# Reshaping a nanobody against a Eubacteriales molecular chaperone

The surface this nanobody covers is built from helices, with hydrophobic side chains lying among polar and charged ones. It belongs to a molecular chaperone from Eubacteriales, and the sequence shown may be just one domain of that protein.

Target: MEDNRAEQIEALEVLTEFNDRLVHNMEIIVKELKGERLDDTDQFLKGIVDAVNWEIQVVNGTLDTLNDGKVRVDKAGFNTAIVALSDAIAAKDDARMAVEFENVIPVFQQLGEAAKEVTK

Starting nanobody: EVQLVESGGGLVQPGGSLRLSCAASGFKLVGHNTAWYRQAPGKGRELVAGIKYDGKTNYADSVKGRFTISRDNAKNTLYLQMNSLRPEDTAVYYCAARPLLSIFDGDDVHWGQGTLVTVSS

Predicted structure:
Amino acid sequence: MEDNRAEQIEALEVLTEFNDRLVHNMEIIVKELKGERLDDTDQFLKGIVDAVNWEIQVVNGTLDTLNDGKVRVDKAGFNTAIVALSDAIAAKDDARMAVEFENVIPVFQQLGEAAKEVTK
Amino acid sequence: EVQLVESGGGLVQPGGSLRLSCAASGFKLVGHNTAWYRQAPGKGRELVAGIKYDGKTNYADSVKGRFTISRDNAKNTLYLQMNSLRPEDTAVYYCAARPLLSIFDGDDVHWGQGTLVTVSS
Repeated sequence: MEDNRAEQIEALEVLTEFNDRLVHNMEIIVKELKGERLDDTDQFLKGIVDAVNWEIQVVNGTLDTLNDGKVRVDKAGFNTAIVALSDAIAAKDDARMAVEFENVIPVFQQLGEAAKEVTK
Repeated sequence: EVQLVESGGGLVQPGGSLRLSCAASGFKLVGHNTAWYRQAPGKGRELVAGIKYDGKTNYADSVKGRFTISRDNAKNTLYLQMNSLRPEDTAVYYCAARPLLSIFDGDDVHWGQGTLVTVSS
């Protein structure tokens, strides 16, 4: 088989390049959702949703590498936060979305750290 | 329990119409990206029409202008109105729902059991 690990490392390197921006954008949208909505907040939210889904897909395609040697991605706790955010967005509840984005930020910070660890 | 149940399939003559229904239980469709797929004998499953969580729709080229997807939030039901049916529309039709955010290390697509549509003289 295969150069699957090399492909996984390459994908994780790309993830590390964009992860800090995603986390930063989540911090920004939390402020907008707490009462400082702009004309483009909903479009900004859509971009964040797309980026979150992209990172999750990268993680799902690289779990063998990410968890080599020790568990770096513990899906149970991470998925609880993701489902809560998904529900808040579906409800169109700005206050809930802000709370759930705050809960998701450390998840994506941990993913960024895990990716840096395995690609160094 | 999360469940999607399709109904409304059957035998119809070319040029006829059918309305498919997909009733959801255990979750609200409005917060999901939802779609109808179909699978003809010996073929792969293909997208027919979708309606996203924000209400935007998309259609396969082969059904544009003939099929209409819609969602009734109060009844928690997805619909596919199929007009001007052709023999090549014969297939098992499936509804699908996916939360707007994917999950880690899991399959988050919910599928129905399918309902058969046969377009024949």

Numbering is sequential along each chain and follows no antibody scheme. Every structure and outcome here is a computed prediction, untested by experiment.

The starting binder engages through its CDR3 loop. Its Leu100, Leu101 and Phe104 cover hydrophobic target residues such as Val49, Ile56 and Ile82, while its Asp105 forms a salt bridge with the target's Lys75. The loop's backbone hydrogen-bonds to target residues including Asn53, Asn60 and Asn79. Each round starts from the best design so far and is compared with it.

## Round 1

Binder Leu100 goes to Trp, Ile103 to Leu and Asp105 to Ser. The modelled interface deteriorates sharply, and no reliable pose emerges. Added bulk near the target's Val49 and Ile89, or loss of the salt bridge to its Lys75, could be responsible, but the effects cannot be separated.

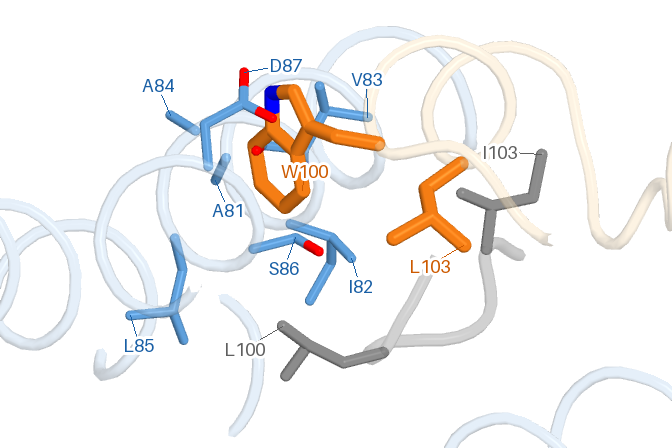
Leu100 to Trp and Ile103 to Leu are overlaid on the earlier pose near target Ile82 and Ser86, with old side chains gray, new ones orange and target residues blue. Dashes in these pictures mark polar contacts in a single prediction; only those that persist from model to model count as bonds in the text.

## Round 2

Changing binder Leu101 to Pro leaves the quality of the modelled interface about level. Leucine lies against the target's Val49, Val52, Ile82, Leu85 and Ser86, whereas proline finds no consistent partner. The binder adopts another pose, so the tie says little about proline's fit at the original site. Leucine stays.

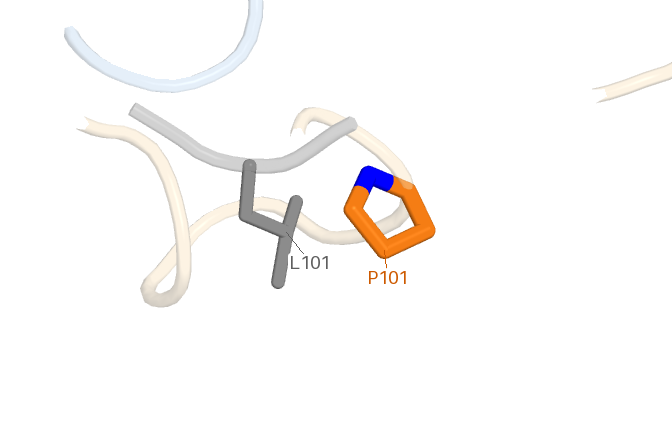
Leu101 to Pro is shown with the old binder overlaid on the new pose.

## Round 3

With binder Ser102 changed to Gln, the modelled interface improves. Serine offers only a backbone hydrogen bond to the target's Asn53. Glutamine keeps it, adds a bond to that residue's backbone and rests against target Ile56 and Gln57. Its longer side chain apparently reaches surface that serine cannot. Gln102 is carried forward.

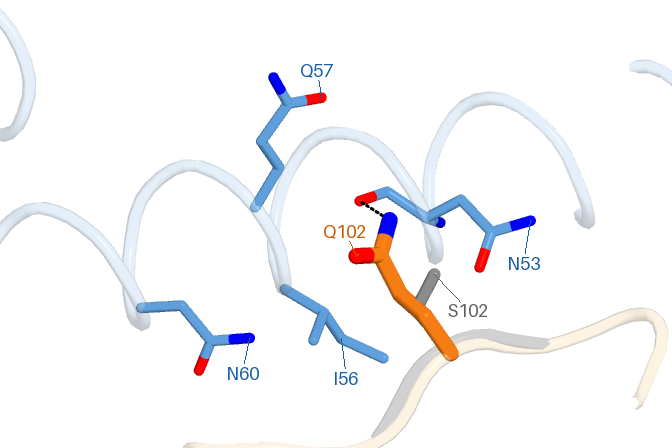
Ser102 to Gln is shown beside target Asn53, Ile56 and Gln57.

## Round 4

The binder takes Leu100 to Val, Ile103 to Gly and Phe104 to Ala. The modelled interface deteriorates severely, leaving the binder's position uncertain. All three replacements remove hydrophobic bulk from residues that touch the target, and glycine may also loosen the loop.

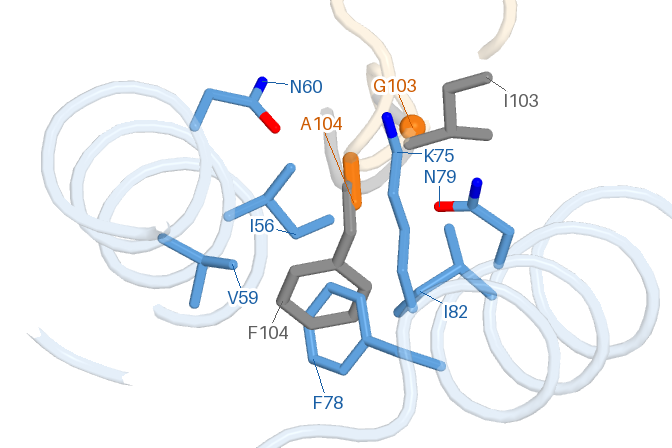
Phe104 to Ala and Ile103 to Gly appear near target Ile56, Phe78 and Asn79.

## Round 5

Binder His32 changes to Phe, Leu101 to Glu and Gln102 back to Ser. The modelled interface deteriorates greatly, with no dependable pose. His32, in CDR1, has no stable target contact to lose. Likelier causes are the charge placed among hydrophobic target residues and the loss of glutamine's reach.

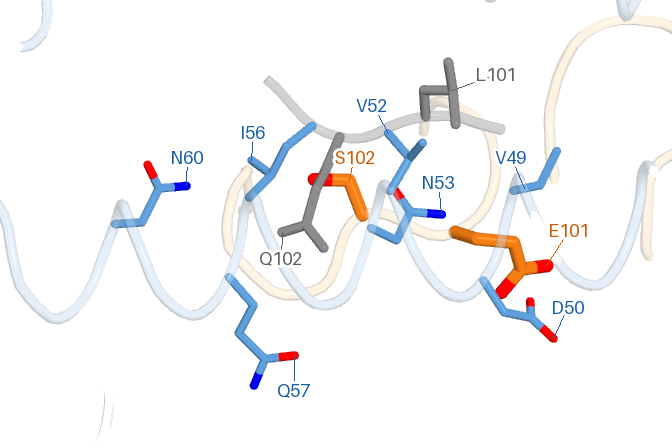
Leu101 to Glu and Gln102 to Ser are overlaid on the earlier pose by target Val49, Val52 and Asn53.

## Round 6

When binder Phe104 alone goes to Ala, the modelled interface deteriorates sharply. The ring sits among the target's Ile56, Val59, Phe78, Ile82, Val107 and Leu111, and without it the binder cannot be placed reliably. A methyl group probably leaves this hydrophobic pocket unfilled. This replacement would be enough to account for round 4.

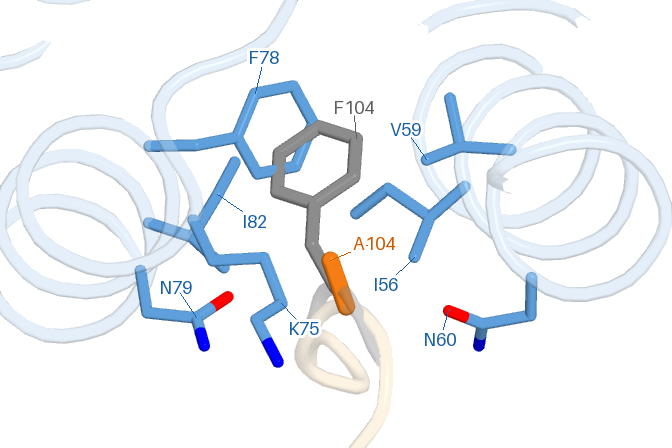
Phe104 to Ala is shown among target Ile56, Val59, Phe78 and Ile82.

## Round 7

This round changes binder Gln102 to Tyr, Ile103 to Ser and Phe104 to Tyr. The modelled interface deteriorates heavily, and no convincing pose remains. These neighbours normally cover the target from Asn53 across to Asn79, and altering them together obscures which change matters.

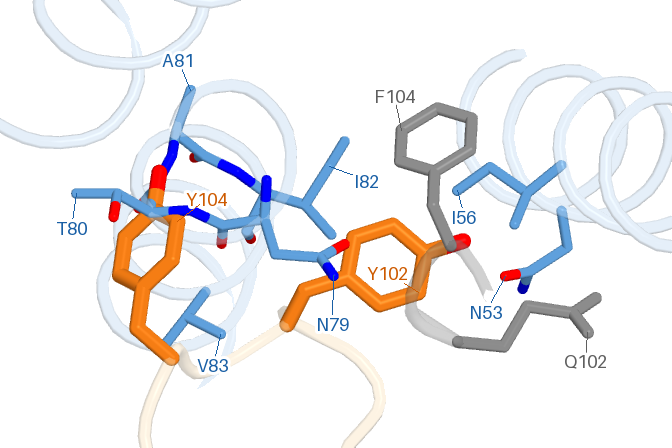
Phe104 to Tyr and Gln102 to Tyr are overlaid on the earlier pose near target Asn53, Ile56 and Ile82.

## Round 8

Binder Leu101 goes to Trp, and the modelled interface deteriorates drastically. Leucine fits between the target's Val49, Val52, Ile82 and Leu85, but the variant has no trustworthy placement. Tryptophan's double ring is probably too large for that space.

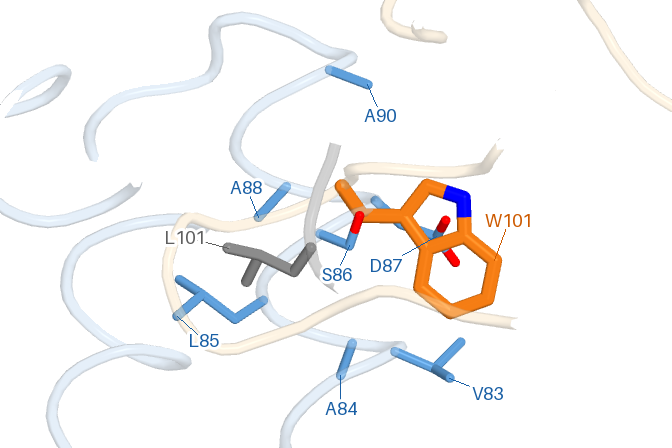
Leu101 to Trp is overlaid on the earlier pose beside target Leu85 and Ser86.

## Round 9

After a change of binder Pro99 to Trp, the modelled interface deteriorates severely. Proline only grazes the target's Ser86, so lost contacts do not explain why the pose becomes uncertain. Its rigid ring may shape CDR3, or tryptophan may simply lack room.

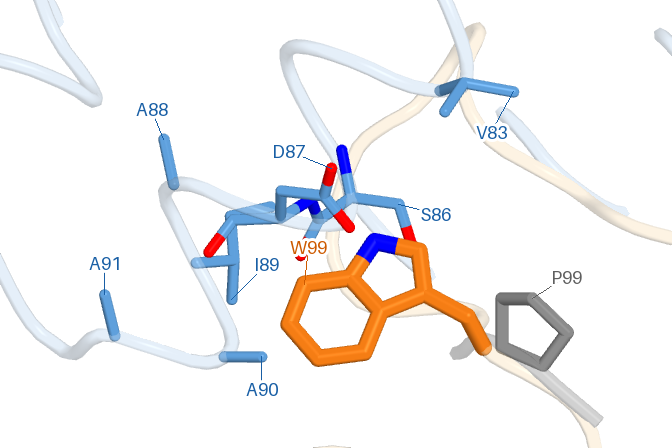
Pro99 to Trp is overlaid on the earlier pose near target Ser86 and Ala90.

## Round 10

Binder Leu100 changes to Phe. The modelled interface deteriorates. The ring still meets the target's Val49 and Ile89 but trades Ala90 for Ser86, and binder Leu101 loses its backbone hydrogen bond to that serine. Extra bulk here seems to disturb the neighbouring backbone.

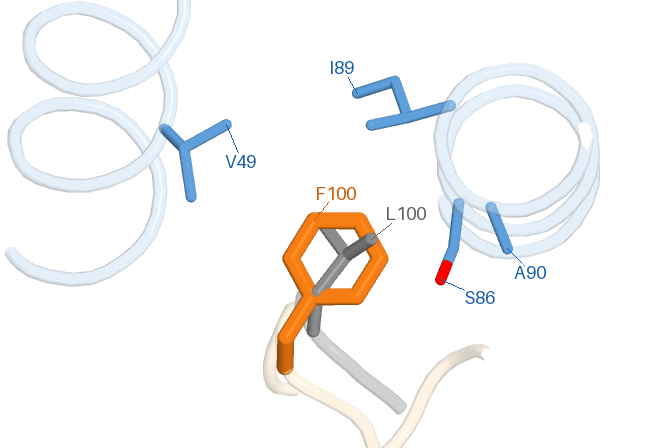
Leu100 to Phe is shown with target Val49, Ser86, Ile89 and Ala90.

## Round 11

The binder receives Leu101 to Pro, Gln102 to Ser and Ile103 to Leu, and the modelled interface deteriorates greatly. The pose changes: Pro101 meets the target's Gln43 and Phe44, Leu103 meets its Ala51, and Ser102 has no lasting partner. These contacts appear to be poor substitutes for the original ones.

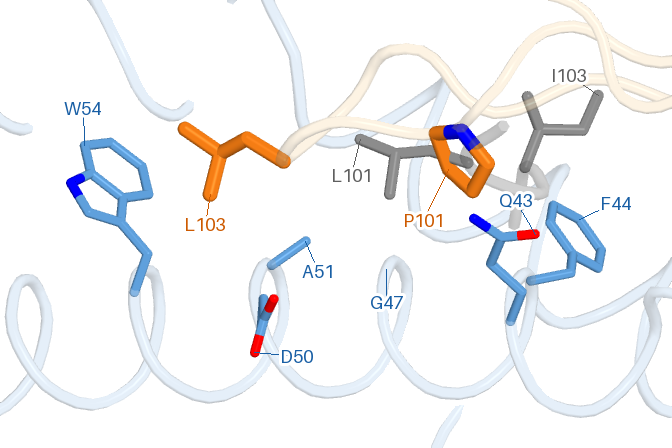
Leu101 to Pro and Ile103 to Leu appear near target Gln43, Phe44 and Ala51, with the old binder overlaid on the new pose.

## Round 12

Binder Leu100 goes to Val, Leu101 to Glu and Gln102 to Ser. The modelled interface deteriorates steeply, without a credible pose. The last two replacements also occur in round 5, which casts suspicion on that pair without isolating either.

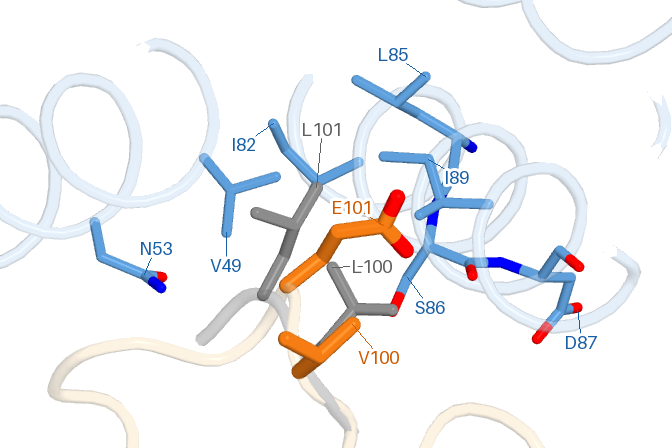
Leu101 to Glu and Leu100 to Val are overlaid on the earlier pose by target Val49, Leu85 and Ile89.

## Round 13

With binder Tyr53 changed to Phe, Gln102 to Ser and Phe104 to Val, the modelled interface deteriorates sharply. The pose is unresolved. Tyr53, in CDR2, only brushes the target's Lys46 and Val49, so an underfilled pocket and the loss of glutamine's contacts are more plausible causes.

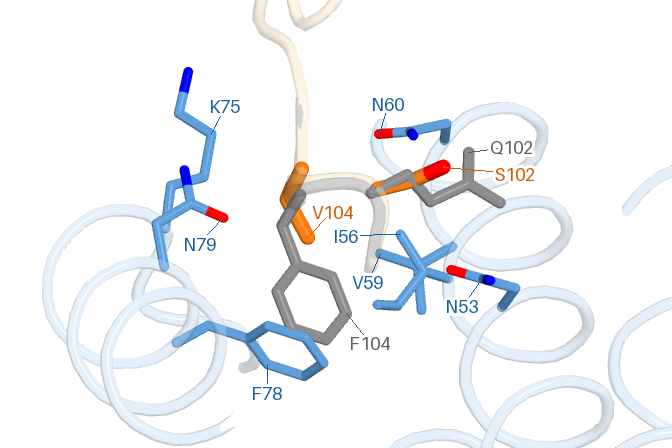
Phe104 to Val and Gln102 to Ser are shown near target Asn53, Ile56 and Phe78.

## Round 14

Binder Leu100 alone goes to Val, and the modelled interface improves. Valine gives up the target's Ala90 but still covers its Val49 and Ile89, and the backbone now hydrogen-bonds to target Ser86 as well as Asn53. A smaller side chain may let the loop settle more closely. Val100 joins Gln102 in the best design so far, showing that the combinations in rounds 4 and 12 conceal a useful replacement.

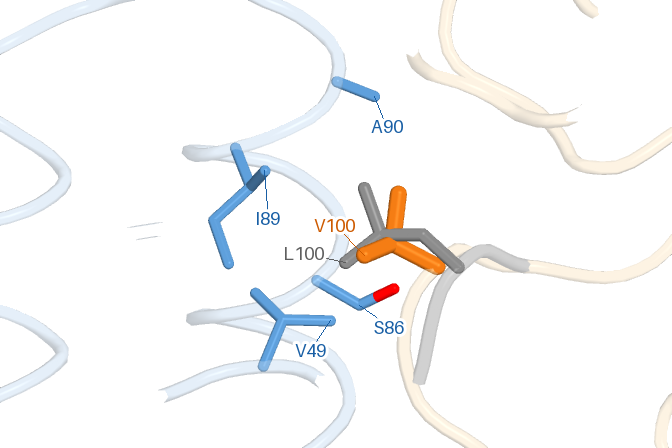
Leu100 to Val is shown beside target Val49, Ser86 and Ile89.

## Round 15

Changing binder Leu101 to Asn makes the modelled interface deteriorate severely. The binder shifts, and asparagine lies against the target's Phe44, hydrogen-bonding to its backbone. Since asparagine is close to leucine in size, its polarity probably suits the original hydrophobic patch poorly.

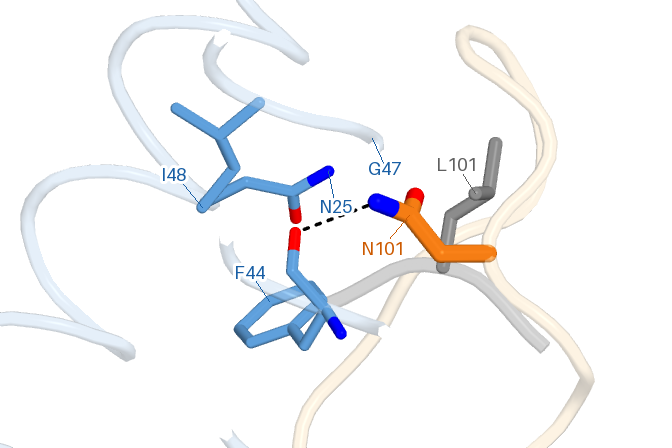
Leu101 to Asn appears near target Phe44 and Ile48, with the old binder overlaid on the new pose.

## Round 16

Binder Leu101 goes to Thr. The modelled interface deteriorates greatly, and no clear placement emerges. Shorter and more polar than leucine, threonine probably cannot span the patch between the target's Val49 and Leu85.

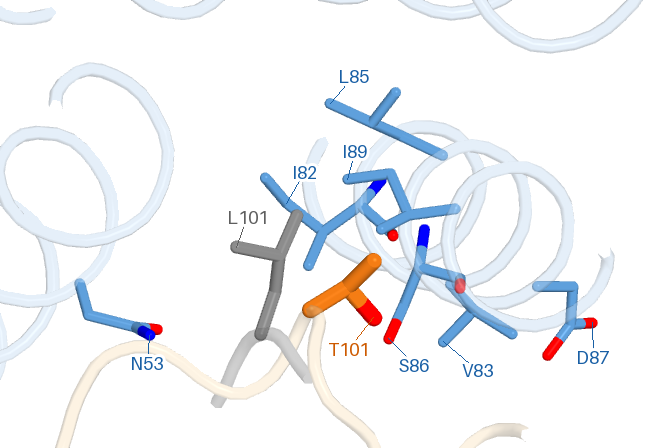
Leu101 to Thr is overlaid on the earlier pose near target Ile82, Leu85 and Ser86.

## Round 17

When binder Phe104 changes to Tyr, the modelled interface holds roughly steady. On the target, the ring keeps Val59 and Phe78, leaves Ile56, Ile82, Val107 and Leu111, and gains Leu63, Val73, Lys75 and a hydrogen bond to Asn67. The gains seem to offset the losses. Phe104 is retained.

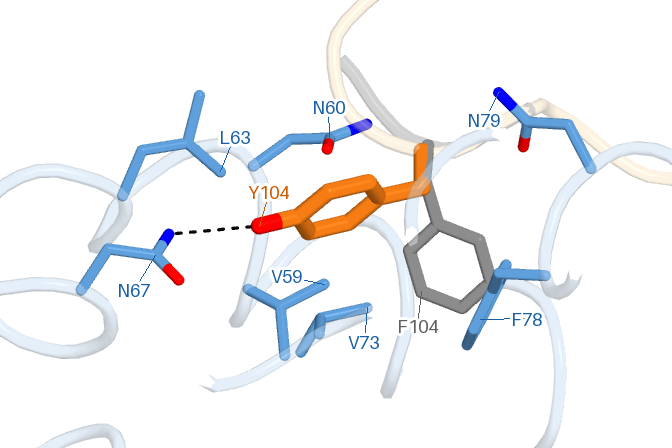
Phe104 to Tyr is shown among target Val59, Leu63, Asn67 and Phe78.

## Round 18

The binder takes Lys52 to Asp, Lys56 to Ser and Val100 to Ser. The modelled interface improves, and all three are kept.

In CDR2, Lys52 has no regular partner, whereas Asp52 forms a salt bridge with the target's Lys46. Ser56 removes a positive charge close to that same lysine, and binder Tyr53 and Asp54 now rest against it. In CDR3, Ser100 keeps the backbone bond to target Asn53 but loses valine's other contacts, and Leu101 no longer presses against target Ser86. Better charge matching plausibly outweighs these losses, though no replacement is tested alone.

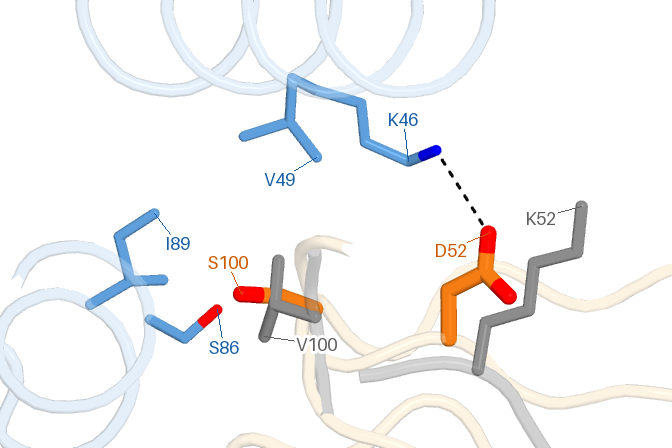
Val100 to Ser and Lys52 to Asp are shown with target Lys46, Val49, Ser86 and Ile89.

## The resulting design

The best design overall comes from round 18 and carries Lys52 to Asp, Lys56 to Ser, Leu100 to Ser and Ser102 to Gln. Its modelled interface is far better than the starting one and is predicted with confidence.

Final nanobody: EVQLVESGGGLVQPGGSLRLSCAASGFKLVGHNTAWYRQAPGKGRELVAGIDYDGSTNYADSVKGRFTISRDNAKNTLYLQMNSLRPEDTAVYYCAARPSLQIFDGDDVHWGQGTLVTVSS

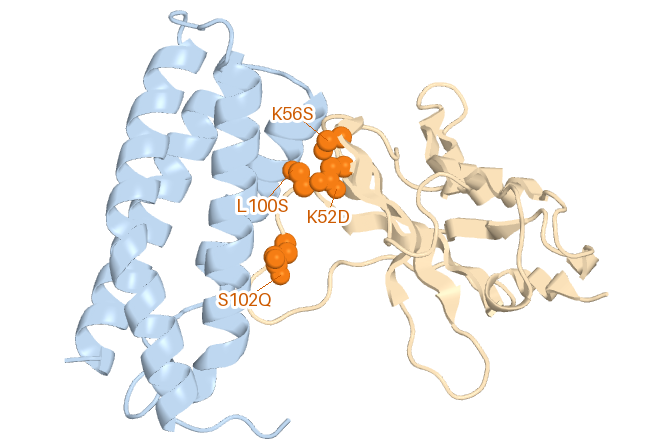
The final complex shows the target in pale blue and the binder in pale orange, with side chains that differ from the start as orange spheres.

## What this target wants from a binder

The predictions favor a CDR3 anchored by Leu101 and Phe104. Position 101 suits a medium-sized hydrophobic side chain: Trp, Asn and Thr each fare far worse, and Pro ties only in another pose. Position 104 suits an aromatic ring, with Tyr about equal to Phe and Ala far behind.

Around these anchors, the models favor Gln102 reaching toward the target's Ile56 and Gln57, and a compact residue at binder position 100, where Val beats Leu and Leu beats Phe. Ser is supported there only in combination. Every leading design keeps backbone hydrogen bonds to the target's Asn53, Asn60 and Asn79, along with the salt bridge from binder Asp105 to target Lys75. Near the target's Lys46, acidic or neutral CDR2 residues appear preferable to lysines.

The predictions argue against bulky rings at binder positions 99 to 101, polar side chains at 101 and a small residue at 104.